The surface this binder covered was a patchwork of loops, strands and helix, with greasy side chains lying among charged ones and stretches of exposed backbone. It belongs to 8-oxo-dGTP diphosphatase from Acidobacteriaceae, and the binder was a minibinder of 82 residues.

Target sequence: MAKTHAPGPALRFVAAALIVRDKEVLIGQRRADQAMASLWEFPGGKIEPGESAQEALARELTEELGIQAEVGPAVTRIRHHYRHGGAVDLQFFAVRAFAGEINNQIYQQVRWVRLEDLPGYDFLAADRGLIRDLAAGKYL

Starting binder: RRPQPDDIEDPEAFRAFVAEQGLRVVRNSPHPRAPEVRRRVLEDPSLSHDEKLRLLYSVLLDRDPASLEDPAAFFFDDFILR

Here is the predicted structure of the unmutated complex.
């Protein structure tokens, strides 16, 4: 098949944080004026050219939440293929320490949520498997 | 639980959903043509969902929408992850 598309619906690489405090993790609700509005996600974003996943995540956490996070190895990695095309490669990092105070810059709201309560939130579809695993006590 | 793209099997329903997402995002687009595109998508009843998507893409993406075989397929890569 001839490739007539510019770079587009190809695989995207994302780094996201499981920011842990006690037995809770921080989640964010997407804005009302954003695509996939009001669904829940973990803080993070796209890995830009020239960045490691850890560098991208540290940058995103500063931009989104105003914190300087300690970012180590990924605790899990998920590849999600959408029904109608496109895919995302998601690397998740545990963040157990950070400097600064959480200052929400992008979400409708942020919440600290117990791991067993995560299934009660309407997460982006790509995160659904992780939510089940976290609620079952995996990774953290 | 609200439906997400992966829950929508009907291609026309999916295209309508994606156009709704694009209309939501275009309100805040800095592109000079965004107000005109938004107006056309909202006000022109002759536009198909594919035509609506190509118009939205012309101001929301850095790509020529005429080159896209399936405009709905490209929308997710640029908007879900933002």
């Amino acid at each position: 098949m001839a490739k007539t598309h510019a770079p587009g619906p190809a695989l995207r690489f994302v780094a996201a944080a499981l920011i842990v405090r006690d037995k809770e993790v921080l989640i964010g609700q997407r804005r009302a004026d954003q695509a996939m509005a009001s669904l829940w996600e973990f803080p993070g974003g796209k890995i830009e050219p020239g960045e490691s996943a850890q560098e991208a995540l540290a940058r995103e956490l500063t931009e989104e939440l105003g914190i300087q996070a300690e970012v180590g190895p990924a605790v899990t990695r998920i590849r999600h293929h959408y029904r109608h095309g496109g895919a995302v490669d998601l690397q998740f990092f545990a963040v157990r320490a950070f400097a600064g105070e959480i200052n929400n810059q992008i979400y409708q709201q942020v919440r600290w949520v117990r791991l067993e309560d995560l299934p009660g939130y309407d997460f982006l579809a790509a995160d659904r498997g992780l939510i089940r695993d976290l609620a079952a006590g995996k990774y953290l | 639980r609200r439906p997400q793209p992966d829950d929508i099997e009907d291609p026309e329903a999916f295209r309508a959903f994606v156009a709704e997402q694009g209309l939501r995002v275009v309100r805040n687009s800095p592109h000079p043509r965004a107000p005109e595109v938004r107006r056309r998508v909202l006000e022109d009843p002759s536009l198909s969902h594919d035509e609506k998507l190509r118009l939205l893409y012309s101001v929301l993406l850095d790509r020529d929408p005429a080159s896209l075989e399936d405009p709905a397929a490209f929308f997710f890569d640029d908007f879900i992850l933002r």

Every structure here, and the effect of every change, was computed rather than measured. Each design was made from the running best and compared with it, beginning with the starting binder.

The first design, Q4F, ranked lower. The binder's Q4 sat in a loop, resting against the target's M36, L39, L124 and A125 and hydrogen bonding to the backbone of F123 and A125. Phenylalanine reached the target's Y82 and R128, but its ring cannot make those hydrogen bonds, which probably explains the drop.

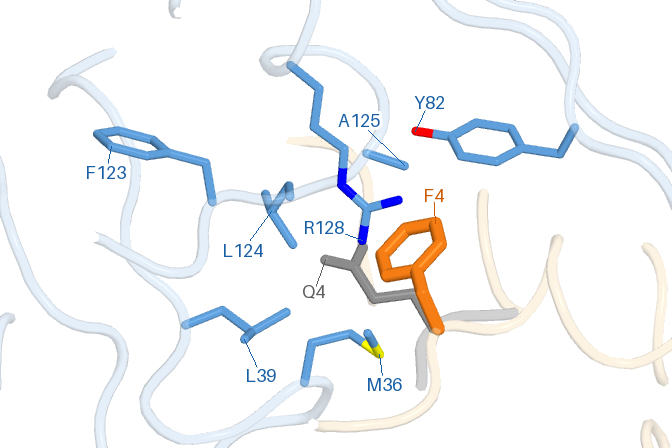
Q4F near the target's M36, L39, F123 and A125, with the old side chain in gray, the new one in orange and target residues in blue. Throughout, dashed lines are the polar contacts of just the one model drawn; some don't hold up in repeat predictions, and the text doesn't count them.

D77S, in the binder's fourth helix, left predicted binding about the same. Aspartate had touched the target's G8 and P9 and bonded to the backbone of A10. Serine kept P9 and bonded to R12 through its own backbone. The trade seemed even, and the starting binder remained the running best.

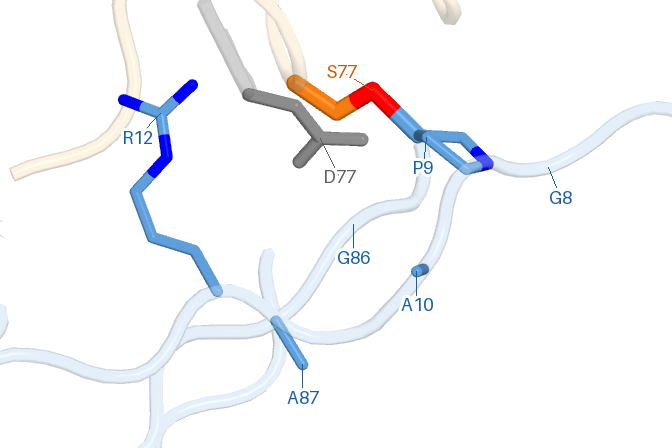
D77S with the target's G8, P9, A10 and R12.

Together, D7Q, F14I and A73R were computed to be unfavorable. Removing the charge from the binder's D7 broke a salt bridge with the target's R128, a plausible cost. Isoleucine at 14 still met the target's H84, while arginine at 73 only grazed the nearby loops. The blame could not be assigned to any one change.

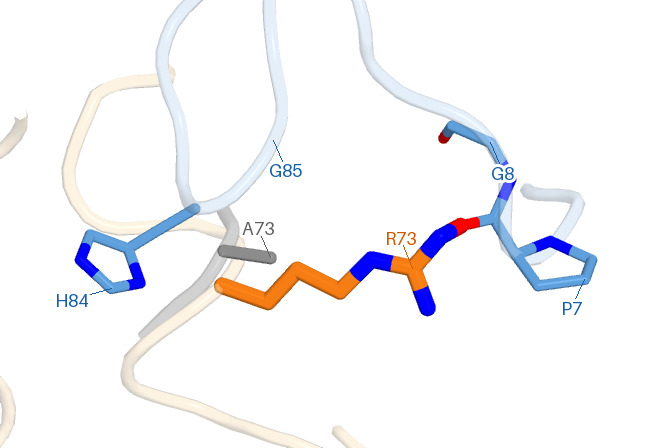
A73R beside the target's P7, G8, H84 and G85.

Pairing Q4W with L81E was predicted to diminish binding. Tryptophan, like phenylalanine, lost the hydrogen bonds to the target's backbone. In the binder's tail, glutamate at 81 gave up leucine's contacts with the target's R12 and V14, instead touching V88 and bonding to Y82. Putting a charge beside greasy strand residues may have added to the cost.

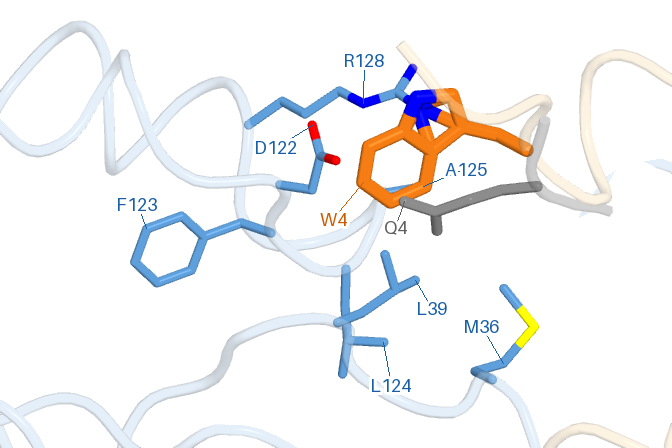
Q4W among the target's L39, F123, L124, A125 and R128.

The design carrying E9D, Q21I and F74Y ranked lower. Aspartate at 9 preserved a salt bridge with the target's R83. However, isoleucine at 21, in the first helix, traded a hydrogen bond to the target's M36 backbone for contact with A35, and tyrosine at 74 lost hold of G8 and P9. The binder's R24 also lost its contacts, leaving several possible causes.

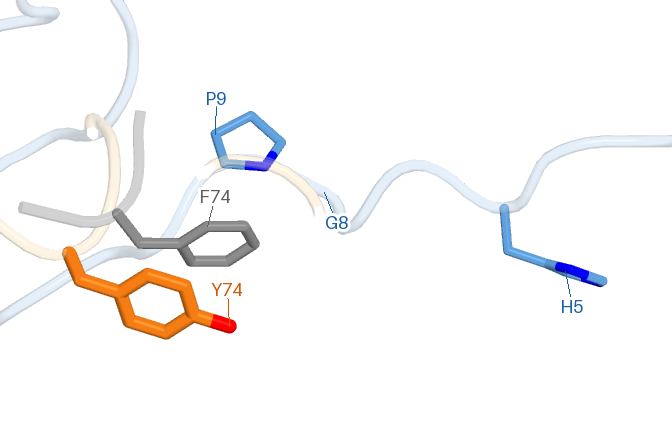
F74Y and the target's H5, G8 and P9.

On its own, Q4I was computed to be unfavorable. Isoleucine touched only the target's A125 and R128, and the backbone hydrogen bonds were gone again. Since aliphatic and aromatic replacements both fell short, glutamine's polar tip looked like the important feature.

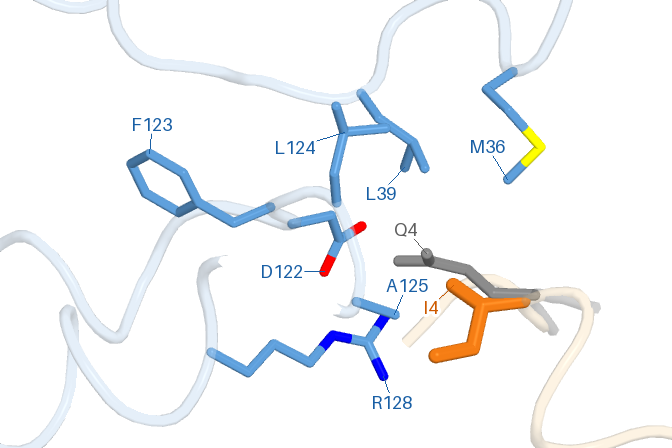
Q4I with the target's L39, F123, A125 and R128.

R2F, F14S and L81Y together were predicted to boost binding, and all three entered the running best. Tyrosine at 81 spread across the target's V14, V88, L90 and L124, a hydrophobic patch that leucine had reached only at V14. Serine at 14 kept contact with the target's H84, while phenylalanine at 2 lost arginine's hydrogen bonds to A37 and D122. The tyrosine's broader fit is an appealing explanation, though it was not tested alone.

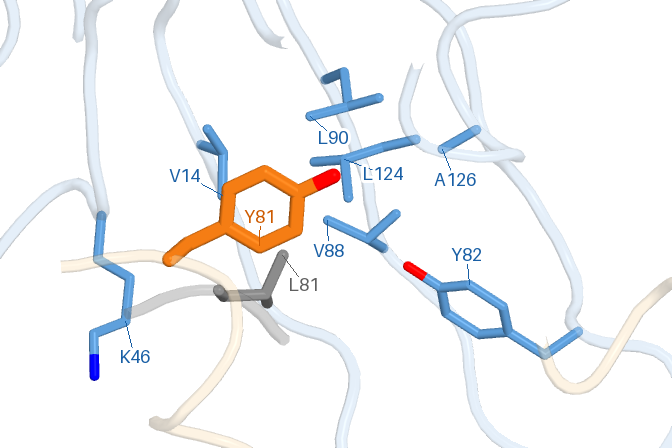
L81Y with the target's V14, V88, L90 and L124.

With E9Q and Y81V, the next design ranked far lower. Position 9 only skimmed the target's R83 and H84, both before and after. Valine at 81 retained the target's V88 but lost V14, L90 and L124, suggesting that it was too short to span the patch.

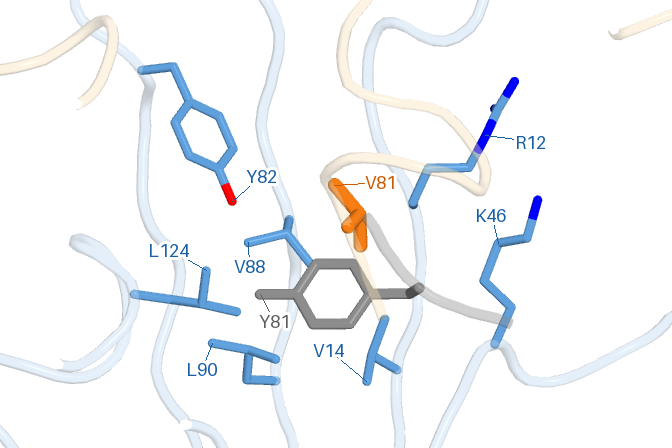
Y81V near the target's V14, V88, L90 and L124.

Combining F76M and D77S was computed to be favorable, and both were carried forward. The binder's F76 had made no lasting contact, whereas the more flexible methionine settled against the target's M36 and Y82. Serine at 77 lay against the target's A10 and L11, giving up R12. D77S had been neutral earlier, which points toward methionine, although the surrounding sequence had since changed.

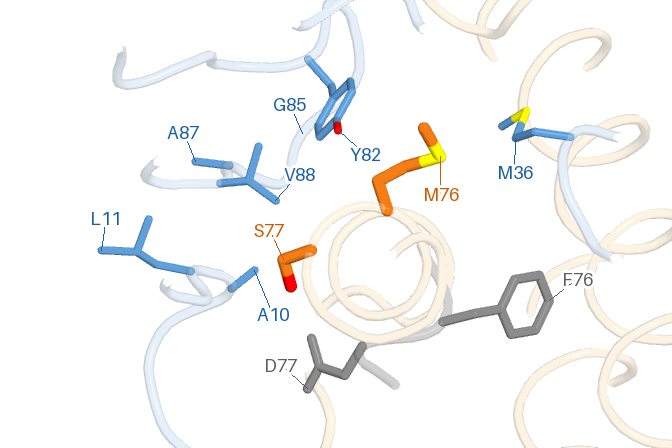
F76M and D77S near the target's A10, L11, M36 and Y82, with the old binder laid onto the new pose.

S77P with F79L ranked lower. Proline moved from the target's A10 and L11 to R12, Y82, G86 and A87, while position 79 stayed marginal to the interface. The binder's D78 lost a backbone hydrogen bond to the target's K46. Proline has no backbone NH and fits poorly within helices, so it may have disturbed this stretch.

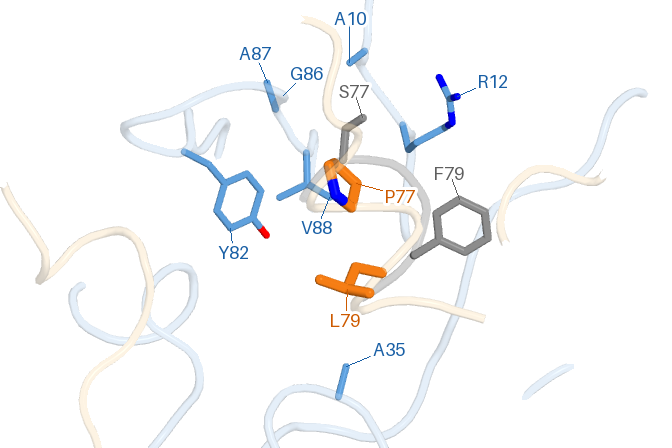
S77P and F79L with the target's A10, R12, A35, Y82 and A87.

I8F, A73I and F79L were predicted to diminish binding sharply. Position 8 kept its backbone hydrogen bond to the target's H84, and leucine at 79 again made little contact. Isoleucine at 73 met the target's P7 in place of G85, and the binder's pose shifted. Alanine may have allowed a closer approach, but the changes were not separated.

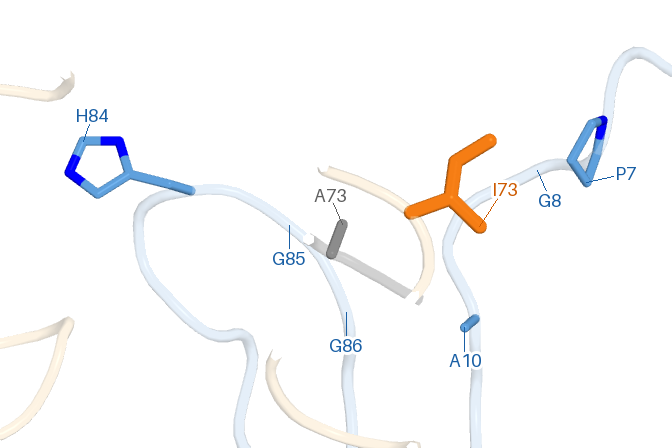
A73I near the target's P7, H84 and G85.

The single change F2L ranked higher and became the running best. Leucine kept what phenylalanine had by then acquired: contact with the target's L39 and a backbone hydrogen bond to D122. It also reached S38, so the smaller, branched side chain seemed to fit this edge better. Farther away, the binder's S77 gained a hydrogen bond to the target's A87 backbone.

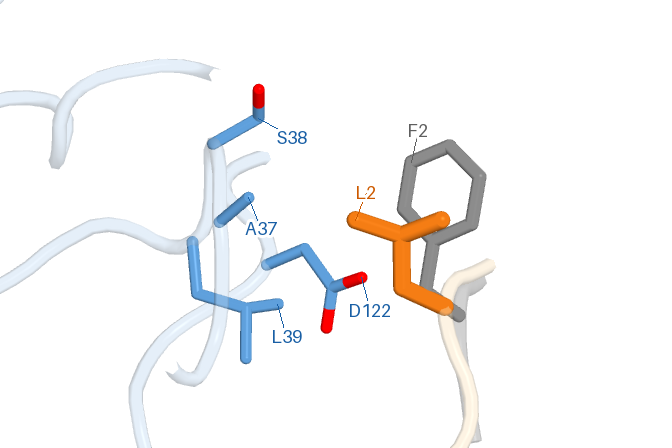
F2L beside the target's S38, L39 and D122.

Q4L plus A73V was computed to be strongly unfavorable. Leucine, like the other hydrophobic replacements at 4, lost the hydrogen bonds to the target's F123 and A125, and the binder's neighboring L2 let go of S38 and D122. Valine at 73 lost the target's G85. Both changes echoed earlier losses, and either could have contributed.

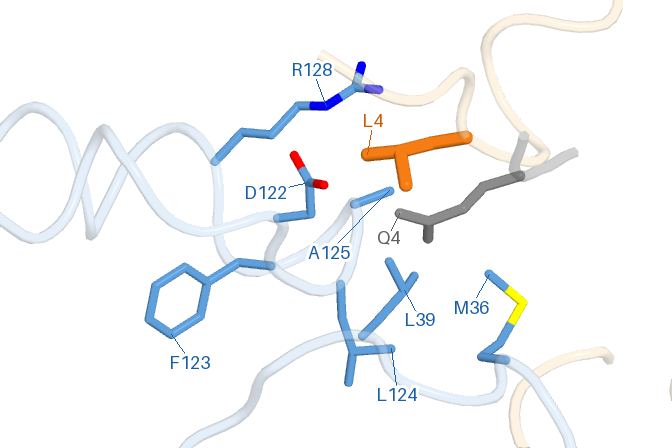
Q4L with the target's L39, D122, F123 and A125.

The design with F75V and F79S ranked much lower. Valine at 75 no longer reached the target's A35, while serine at 79 gained a backbone hydrogen bond to R30. The binder's S77, D78 and I80 all lost contacts too. Perhaps the two phenylalanines had helped hold the helix end and tail in shape.

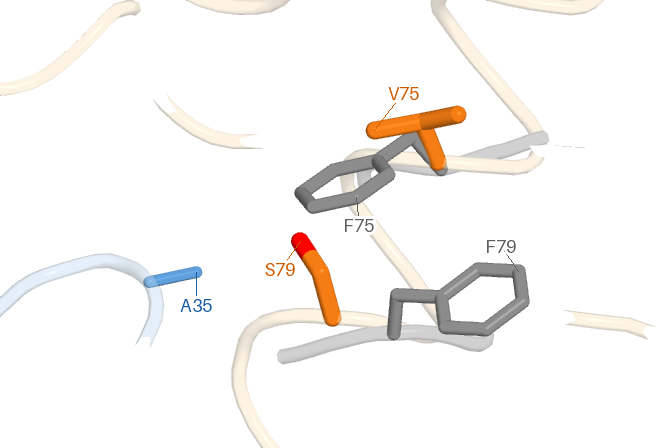
F75V and F79S with the target's A35.

I80Y alone was predicted to diminish binding greatly. Tyrosine kept isoleucine's contacts with the target's R30, M36 and L124, and added Y82. But the binder's R82 lost its backbone pairing with the target's K46 and its contact with I106. The larger ring may have displaced the tail, gaining locally at a neighbor's expense.

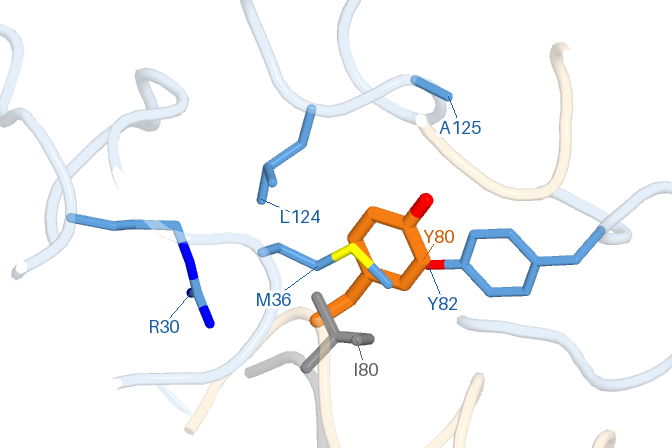
I80Y among the target's R30, M36, Y82 and L124.

N28E, in the binder's first helix, was computed to be very unfavorable. Asparagine had only brushed the target's R31 and D33. Glutamate formed a salt bridge with R31 but also brought its negative charge near D33. Repulsion may have contributed, as may contacts lost by the binder's A73, F75 and S77, though the size of the drop was hard to explain.

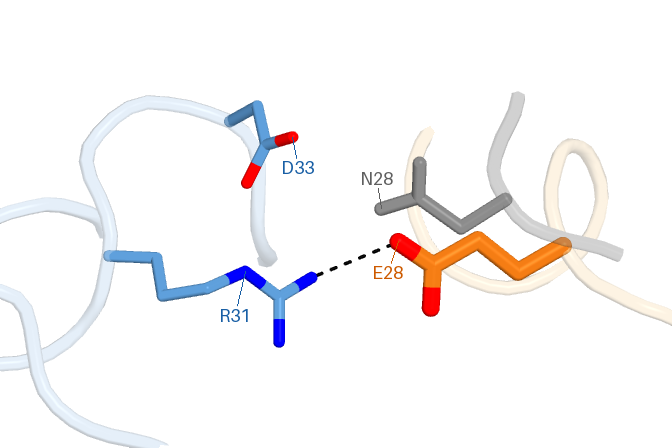
N28E with the target's R31 and D33.

I8E, S29G and R82Q together ranked far lower. Position 8 retained its backbone bond to the target's H84, and position 29 stayed off the interface. The binder's terminal R82, however, had formed salt bridges with the target's E41 and E64, paired with the K46 backbone, and engaged I106 and Y107. Neutral glutamine kept only a faint touch on K46, making it the likeliest cause.

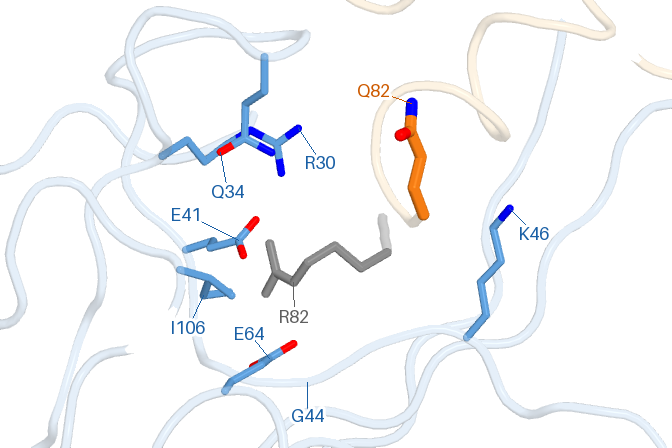
R82Q with the target's E41, K46, E64 and I106.

D10N with Y81R was predicted to diminish binding by a wide margin. Position 10 remained at the fringe of the target's H84. Arginine at 81 kept tyrosine's hydrophobic partners and even added a salt bridge with the target's D127, so the contacts did not readily explain the result. Burying a charge in that greasy patch may have cost more than the bridge repaid.

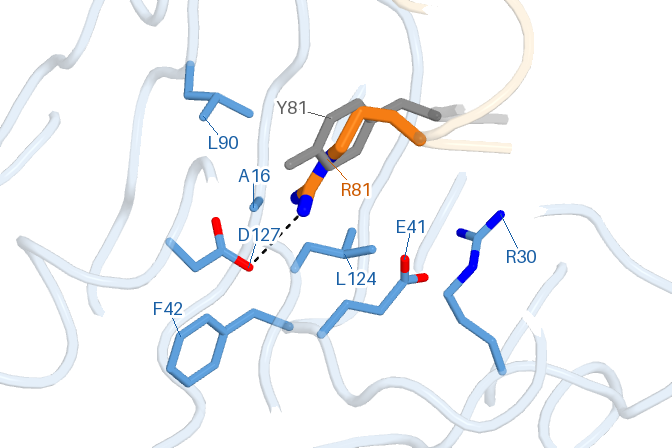
Y81R near the target's L90, L124 and D127.

The best design overall was the one that introduced F2L. It ranked far higher than the start, with a confidently predicted interface, and differed from it by R2L, F14S, F76M, D77S and L81Y.

Final binder: RLPQPDDIEDPEASRAFVAEQGLRVVRNSPHPRAPEVRRRVLEDPSLSHDEKLRLLYSVLLDRDPASLEDPAAFFMSDFIYR

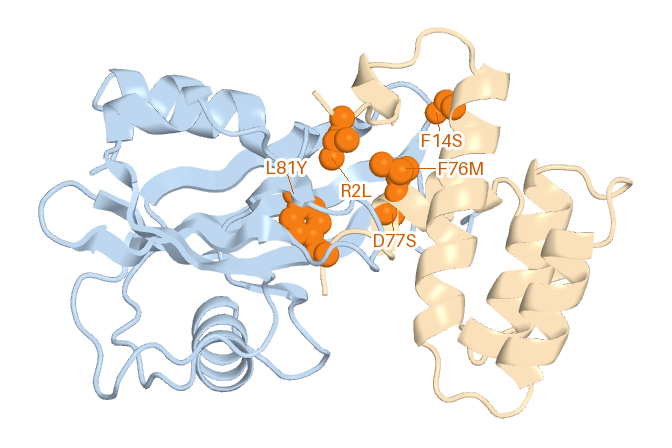
The final complex, with the target in pale blue, the binder in pale orange and side chains that differ from the start as orange spheres.

The predictions favored a binder that held this target with both ends of its chain. Near the start, that meant leucine at 2 against the target's S38 and L39, and glutamine at 4 bonding to the F123 and A125 backbone. The binder's D6 and D7 supplied polar links to the target's H80, R83 and R128. At the other end, the best design placed a flexible methionine at 76 against the target's M36 and Y82, and a compact isoleucine at 80 against M36 and L124. A broad, uncharged tyrosine at 81 covered the target's V14, V88, L90 and L124, and a positive arginine at 82 met E41 and E64.

The clearest things to avoid, each tested alone, were a hydrophobic side chain at 4, tyrosine at 80 and glutamate at 28. Evidence from combined changes also argued against enlarging the binder's A73, replacing F75 and F79, putting proline at 77, making position 81 small or charged, and neutralizing R82. An added contact or salt bridge was no guarantee of better predicted binding, especially when existing ones were lost along the way.